# Editing a minibinder against an Ekhidna sigma factor

A methionine, flanked by arginines and joined by a patch of leucines and phenylalanines, marks a helical site on a sigma-70 family RNA polymerase sigma factor from an unclassified Ekhidna. This protein is the target of a 65-residue minibinder. All structures and binding effects here are model predictions, so experiments might show something different.

Target sequence: MEISDEQLMSLVRAGQLDYLNELFHRYSKRIYNYFLKSTLERSDSDDLTQELFVRVMRYRNSYKEGRSVQFWIFQIARNMVKDHFRKMKVHRDQFNPVEVMPEVREEVDEGALENEKKLHLAMKKLPDEKRELLVLSKFQGMKYEQIAKLRNTTVSNIKVQVHRTIKELKDVYFEMSDDE

Starting binder: MEELRRRVEAYFEEYDLTPELRERVIAFVEKMARQFPGLMTEETLIVIMENYRDYKDNPEKYPGR

Folding the sequences together gives this model.
């Protein structure tokens, strides 16, 4: 019924870059939220989202026909987050920059913002590897087979880790509510 | 957007696109810039223009048209 991501990317590789409009529209919110939940900073997330789309456009011919577009895009995104934290760790150790508030996009519903804010803070308390697991599996809808491939492990192990991480997040989330 | 349209039109002289492709490129670039502010850098525009020149000049490489 609706043209698949893989079919869109096939058209893009066939020279019809116009189809990137639809592909980016499908992924823009998911990619932004992936970077936001991974980096925990709105300005960094905007920059990374823009850079990801530049990379998809520039390196479109490196996508191998028939492979999952979702997997390819999130593989790029995941590598960008890792590189970002390497740079951020070195940079953070050097100074305390003046907080100049960048302009923020006005795309988030007010009610969803409040719920997202609490969940965002609870996710912040998780170790990076556990946070990544939930971001990929629950917020991005990546299949456990793909996550197992990214982490060089089994689907069974991913299922166990997800279950344990959800319990941990739940405990953190509701502990925060009790303190208020 | 006015500045972006002017930049794209300046490239048309160099890349010799048909009127049909010119409108497709303009529509694509404007839509992307509207949805993703800052995406249309000089480097990105060149990638787009080189792509549609190749698309025009080498139709056998691009099945479907």
């Amino acid at each position: 019924m609706e043209i698949s991501d893989e079919q869109l990317m096939s058209l893009v590789r066939a020279g019809q870059l116009d189809y990137l409009n639809e592909l980016f529209h499908r992924y823009s919110k998911r990619i932004y939220n992936y970077f936001l939940k991974s980096t925990l900073e709105r300005s960094d997330s905007d920059d990374l989202t823009q850079e990801l789309f530049v990379r998809v456009m520039r390196y479109r011919n490196s996508y191998k026909e028939g492979r999952s577009v979702q997997f390819w895009i999130f593989q790029i995104a995941r590598n960008m987050v890792k590189d970002h934290f390497r740079k951020m760790k070195v940079h953070r150790d050097q100074f305390n920059p003046v907080e100049v508030m960048p302009e923020v996009r006005e795309e988030v519903d007010e009610g969803a913002l409040e719920n997202e804010k609490k969940l965002h803070l609870a996710m912040k308390k998780l170790p990076d590897e556990k946070r990544e697991l939930l971001v990929l599996s629950k917020f991005q809808g990546m299949k456990y087979e793909q996550i197992a491939k990214l982490r060089n492990t089994t689907v069974s192990n991913i299922k166990v880790q997800v279950h344990r991480t959800i319990k941990e997040l739940k405990d953190v989330y509701f502990e925060m509510s009790d303190d208020e | 957007m006015e500045e972006l349209r002017r930049r794209v039109e300046a490239y048309f002289e160099e890349y010799d696109l048909t009127p049909e492709l010119r409108e497709r490129v303009i529509a694509f670039v404007e839509k992307m810039a509207r949805q993703f502010p800052g995406l249309m850098t000089e480097e990105t525009l060149i990638v787009i223009m080189e792509n549609y020149r190749d698309y025009k000049d080498n139709p056998e490489k691009y099945p479907g048209r």

Initially, the binder's second helix sets Phe28 against target Leu17 and Leu20, and the following loop brings Phe36 to target Phe24 and Phe53. Its third helix covers the site's methionine, Met57.

Every edit is made to the best binder so far, called the baseline. A mutant predicted to bind better replaces it; otherwise, all its edits are dropped.

## Mutant 1: R24N, G38Y, I48V, Y62F

Per the model, binding after these four edits falls far below the baseline. Binder Arg24 forms a salt bridge with target Asp18, which neutral asparagine cannot keep. Binder Gly38, Ile48 and Tyr62 meet target Gln50, Met57 and Ala14–Gly15, respectively. The mutant cannot be placed reliably on the target, so its contacts are unknown and no single edit takes the blame.

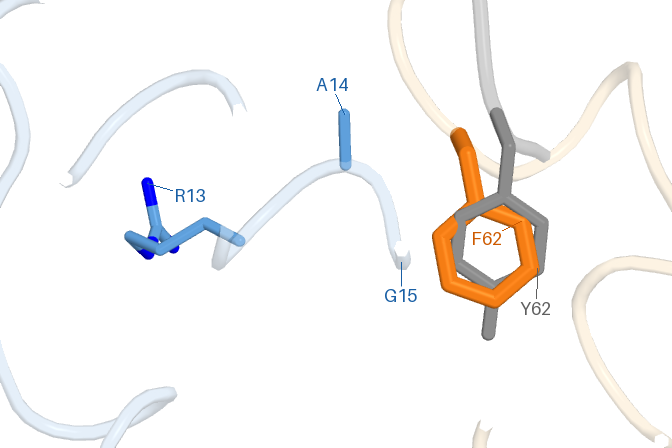
Y62F overlaid on the earlier pose, with the old side chain gray, the new one orange, and target Arg13, Ala14 and Gly15 blue. Dashes in these pictures mark polar contacts in a single prediction; the text follows the consensus of the predictions, so the two can differ.

## Mutant 2: E43Y, D54E

Modeled here are E43Y and D54E, which appear to enhance binding. On the binder's third helix, Tyr43 trades a salt bridge with target Arg58 for a hydrogen bond and rests against target Val54. Binder Glu54, one carbon longer than the unengaged aspartate, reaches a salt bridge with target Arg60.

Elsewhere, target Met57 gains binder Phe28 as a partner and loses binder Thr44. Either the added ring or the longer reach could explain the improvement, and both edits enter the baseline.

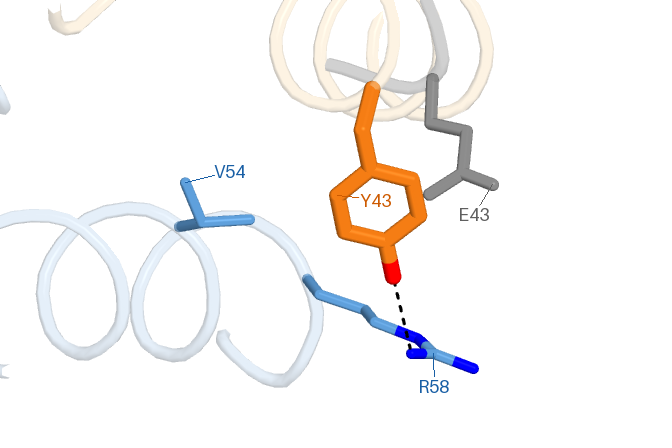
E43Y beside target Val54 and Arg58.

## Mutant 3: K61S

Upon K61S, the complex is predicted to form far less readily. Lys61 lies in the binder's terminal loop and has no lasting target contact, yet the mutant has no dependable placement. The contacts do not explain this result.

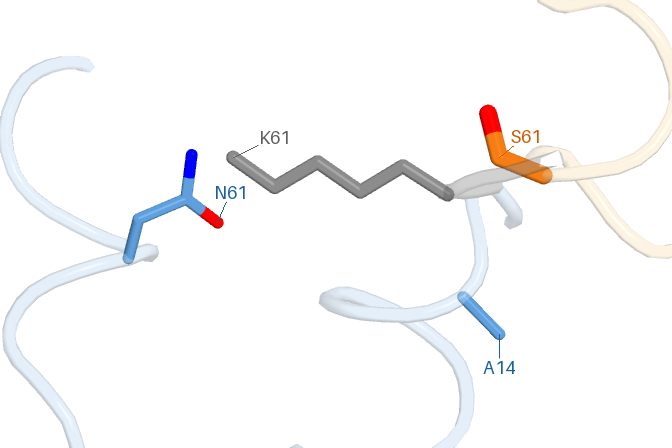
K61S overlaid on the earlier pose, near target Ala14 and Asn61.

## Mutant 4: M32Q, R65Q

Computed binding drops steeply after M32Q and R65Q. Met32, on the binder's second helix, lies against target Asn21 and Phe24, while binder Arg65 only grazes target Gln16. A polar amide may suit the aromatic Phe24 less than methionine does, but the edits are not separated and the new geometry is uncertain.

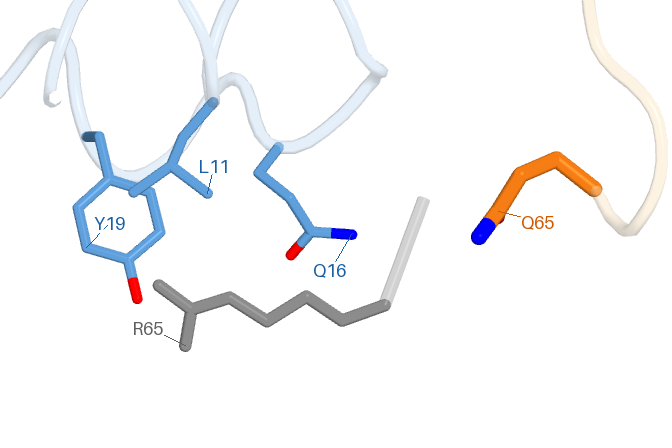
R65Q overlaid on the earlier pose, near target Leu11, Gln16 and Tyr19.

## Mutant 5: R24Q

R24Q, modeled alone, appears to impair binding. In this baseline, Arg24 on the binder's second helix hydrogen-bonds to the backbone of target Gly15. The shorter glutamine finds no stable partner, and a new contact between binder Met32 and target Leu20 apparently fails to compensate.

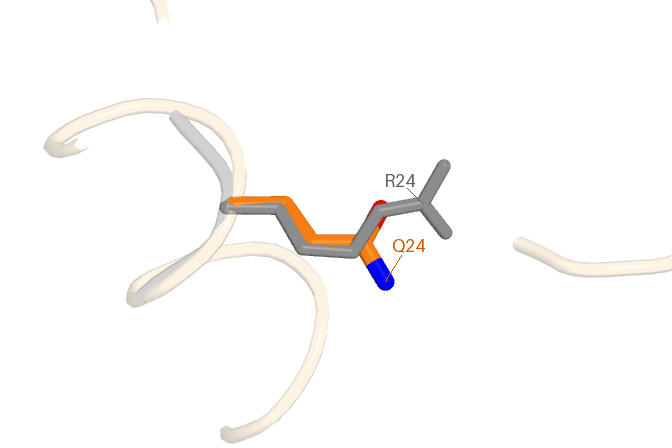
R24Q with the old binder overlaid on the new pose and no target residue close enough to draw.

## Mutant 6: Y52R

With Y52R, the complex is expected to form much less readily. Tyr52, on the binder's third helix, leans on target Leu17 and hydrogen-bonds to target Asp18. Arginine could in principle pair with that aspartate, but no convincing arrangement emerges, suggesting that the ring's fit against the leucine matters.

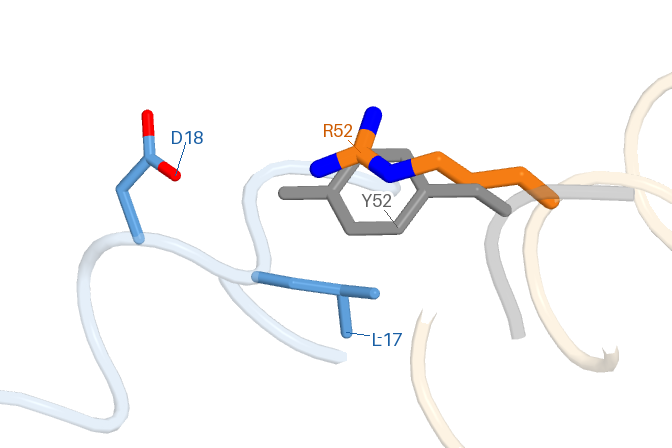
Y52R overlaid on the earlier pose, beside target Leu17 and Asp18.

## Mutant 7: K31H, I48L, E54A, R65N

The model puts binding after these edits far below the baseline. Alanine cannot keep binder Glu54's salt bridge to target Arg60. The other edits alter binder side chains that touch target Asn21 (Lys31), Met57 (Ile48) and, faintly, Gln16 (Arg65). Without a trustworthy structure, the lost charge pair is only one candidate cause.

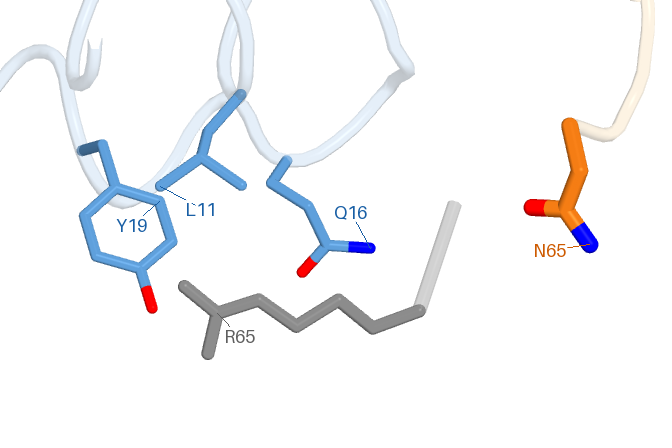
R65N overlaid on the earlier pose, near target Leu11, Gln16 and Tyr19.

## Mutant 8: E54S, R65M

Modeled together, E54S and R65M appear to weaken binding. Binder Met65 settles against target Gly15 and Gln16, making fuller contact than arginine, but binder Ser54 gives up the salt bridge to target Arg60. Hydrogen bonds to target Gly15, Asn21 and Gln50 also disappear elsewhere. These polar losses plausibly outweigh the added packing.

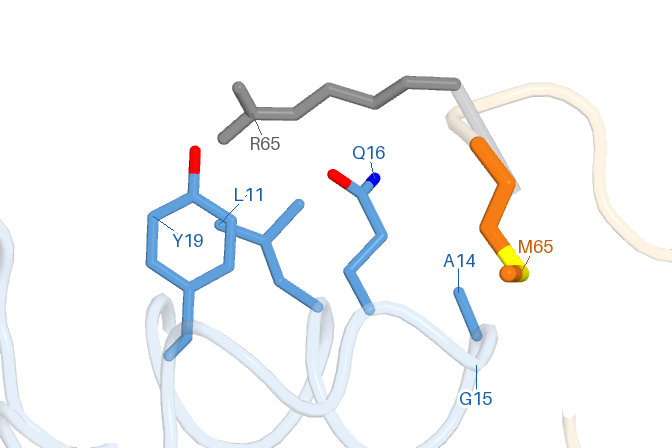
R65M among target Leu11, Ala14, Gly15, Gln16 and Tyr19.

## Mutant 9: Y43F

Upon Y43F, the predicted complex forms far less readily. Phenylalanine keeps the ring that meets target Val54 but lacks the hydroxyl for hydrogen bonding to target Arg58. This lone edit points to the hydroxyl as important, although the mutant's own contacts cannot be resolved.

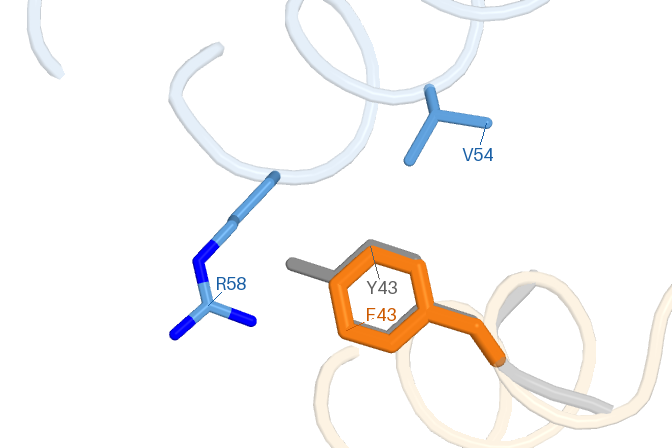
Y43F beside target Val54 and Arg58.

## Mutant 10: T44S, Y52A, E54T, Y62E

Per the model, these edits move binding sharply downward. The binder loses the Tyr52 ring at target Leu17, the Tyr62 ring along target Arg13 to Gly15, and the charge facing target Arg60. Binder Thr44, against target Val54, also loses a methyl group. No clear placement emerges, and any of these losses could contribute.

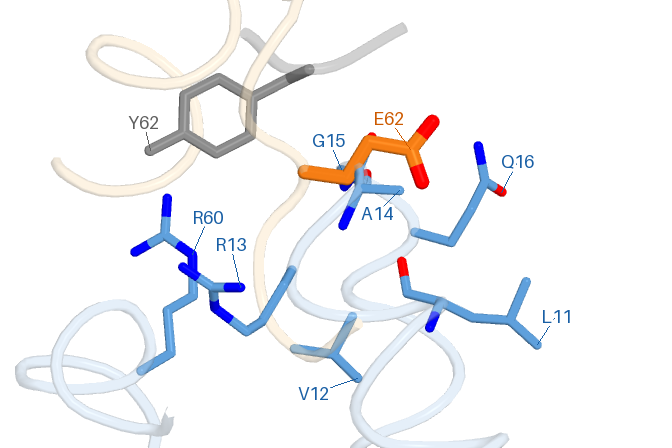
Y62E overlaid on the earlier pose, near target Leu11 through Gln16 and Arg60.

## Mutant 11: R24S, Q35T, V47E, Y62D

This combination, as modeled, appears to impair binding severely. Val47, on the binder's third helix, nestles among target Val54, Met57 and Arg58, where partly burying a glutamate could be costly. The edits also shorten binder Arg24, Gln35 and Tyr62, which hydrogen-bond to target Gly15, Asn21 and Asn61, respectively. The individual effects remain unknown.

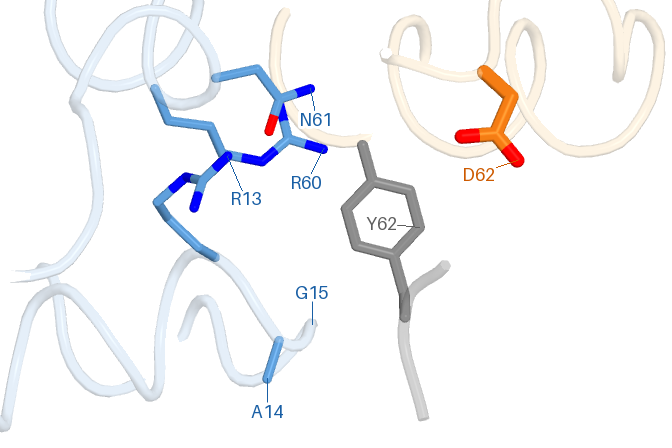
Y62D overlaid on the earlier pose, near target Arg13 through Gly15, Arg60 and Asn61.

## Mutant 12: M32L, L39S, V47W, N51Y

With these four edits, the complex is computed to form much less readily. Binder Val47 and Asn51 both adjoin target Met57, so two bulky rings may crowd that surface. Binder Met32, at target Phe24, and Leu39, at target Gln50, change too. Crowding remains a guess because the mutant's position is uncertain.

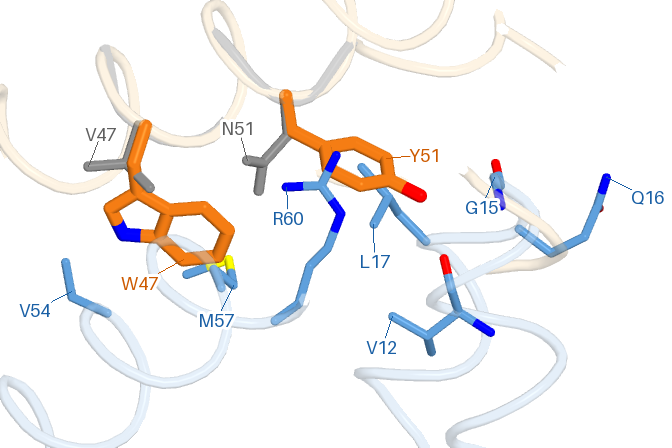
V47W and N51Y overlaid on the earlier pose, with target residues including Leu17, Val54, Met57 and Arg60.

## Mutant 13: F28D, F36L, V47I, R65H

Predicted binding plunges after this set of edits. F28D puts an acid where a ring touches target Leu17, Asp18, Leu20 and Met57, risking both lost packing and charge repulsion. F36L removes the binder ring that meets target Phe24, Ser28 and Phe53. The edits at binder Val47 and Arg65 look milder, but none is isolated.

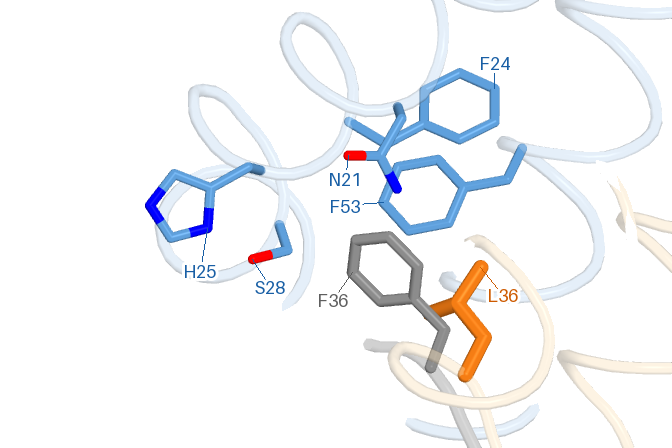
F36L overlaid on the earlier pose, near target Asn21, Phe24, His25, Ser28 and Phe53.

## Mutant 14: N51I

The edit modeled here is N51I, and it appears to enhance binding greatly. Asn51, on the binder's third helix, touches target Leu17 and hydrogen-bonds to target Arg60 and the Met57 backbone. Isoleucine gives up those bonds and fits against all three residues, while binder Val47 loses contact with target Met57.

A compact nonpolar side chain probably suits this spot, where even arginine offers a hydrocarbon stem. Ile51 joins the baseline.

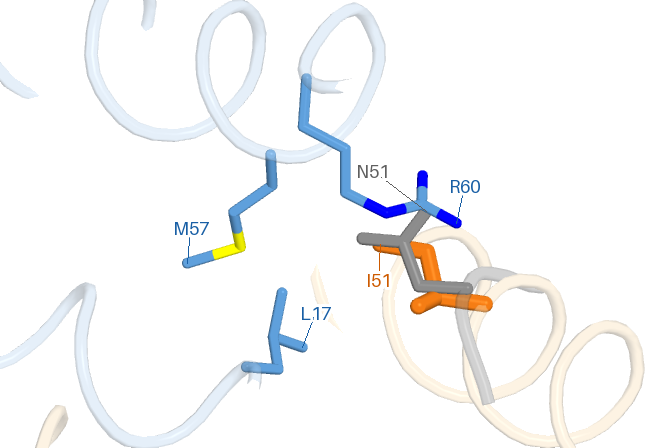
N51I among target Leu17, Met57 and Arg60.

## Mutant 15: F28Y, G38E, Y43K, I48F

Upon these edits, the complex is expected to form far less readily. Binder Phe28 and Ile48 both touch target Met57, and both grow larger. Y43K brings a positive charge toward target Arg58, while G38E may constrain the binder loop that skims target Gln50. Crowding, repulsion and strain are all possible, with no reliable structure to distinguish them.

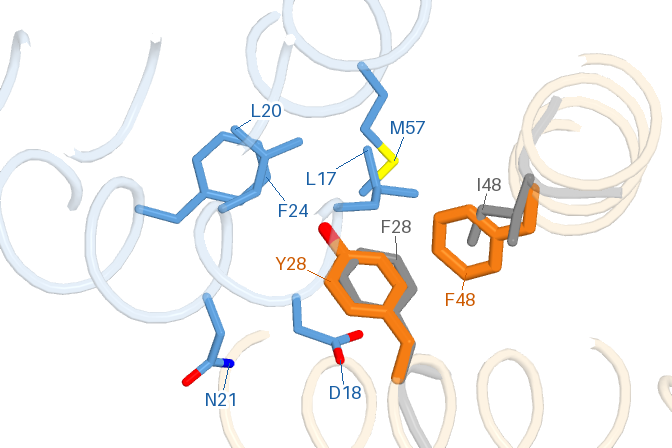
F28Y and I48F overlaid on the earlier pose, with target residues including Leu17, Asp18, Phe24 and Met57.

## Mutant 16: F28Y, I51E

According to the model, binding after F28Y and I51E sinks far below the baseline. Glutamate might pair with target Arg60, but it would also put a charge against target Leu17 and Met57. That fits a nonpolar preference at binder position 51, although the hydroxyl added to binder Phe28 could also be responsible.

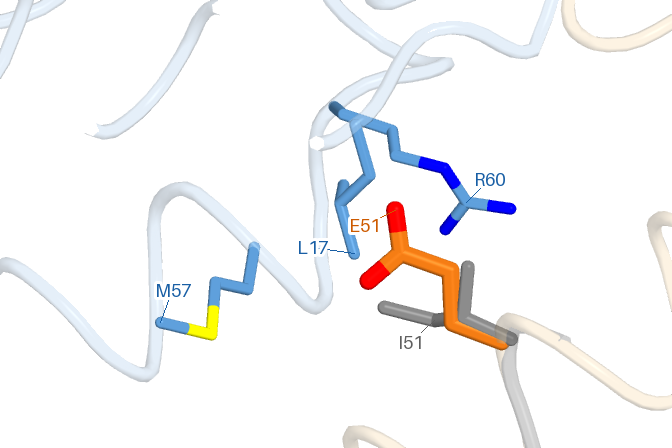
I51E overlaid on the earlier pose, among target Leu17, Met57 and Arg60.

## Mutant 17: R22Q, R24E, K31R, G38A

Modeled together, these edits appear to strengthen binding. On the binder's second helix, Arg31 keeps lysine's contact with target Asn21 and adds a salt bridge to target Asp18. Binder Glu24 loses arginine's hydrogen bond to target Gly15, so that bond is dispensable in this combination. Binder position 22 stays unengaged, and Ala38 only brushes target Gln50, as glycine does.

Nearby, binder Met32 and Gln35 gain hydrogen bonds with target Asn21, and binder Leu39 reaches target Phe53, while backbone bonds to target Gln50 and Ala14 disappear. The salt bridge is a plausible but unisolated cause, and all four edits are kept.

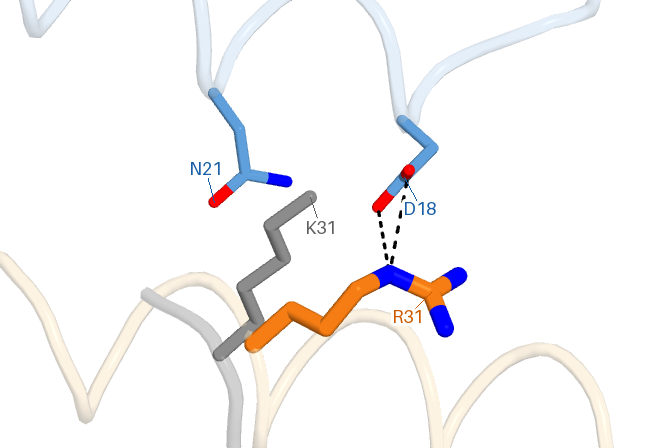
K31R beside target Asp18 and Asn21.

## What the target wants from a binder

Mutant 17 is the best design overall and is predicted to bind far better than the start. It carries R22Q, R24E, K31R, G38A, E43Y, N51I and D54E.

Final binder: MEELRRRVEAYFEEYDLTPELQEEVIAFVERMARQFPALMTEYTLIVIMEIYREYKDNPEKYPGR

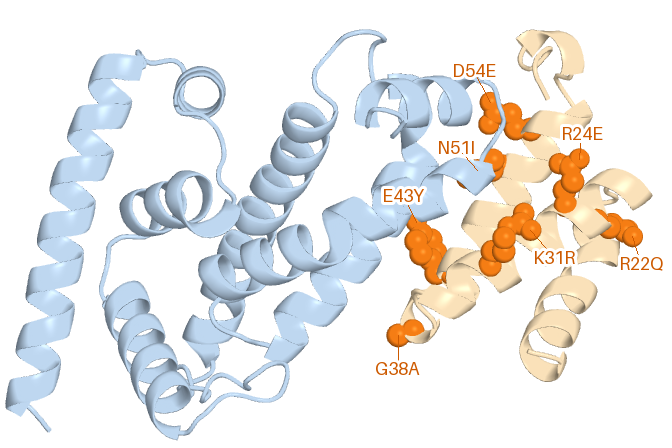
The final complex, with the target pale blue, the binder pale orange, and side chains that differ from the start as orange spheres.

The predictions favor a nonpolar center, with compact side chains at binder positions 47, 48 and 51 over target Val54, Met57 and Leu17. Isoleucine at 51 has the clearest support. Binder Phe28 and Tyr52 add rings against target Leu17, while binder Met32 and Phe36 cover target Phe24.

Around that center, they favor long polar partners for the target's charges: binder Tyr43, with its hydroxyl, for target Arg58, binder Glu54 for target Arg60, and binder Arg31 for target Asp18. The last two preferences rest on combined edits.

The predictions disfavor removing the binder's Tyr43 hydroxyl or Tyr52 ring and, less certainly, putting charges or extra bulk in the center. They also favor keeping binder Lys61 over serine, even though it has no steady partner on the target.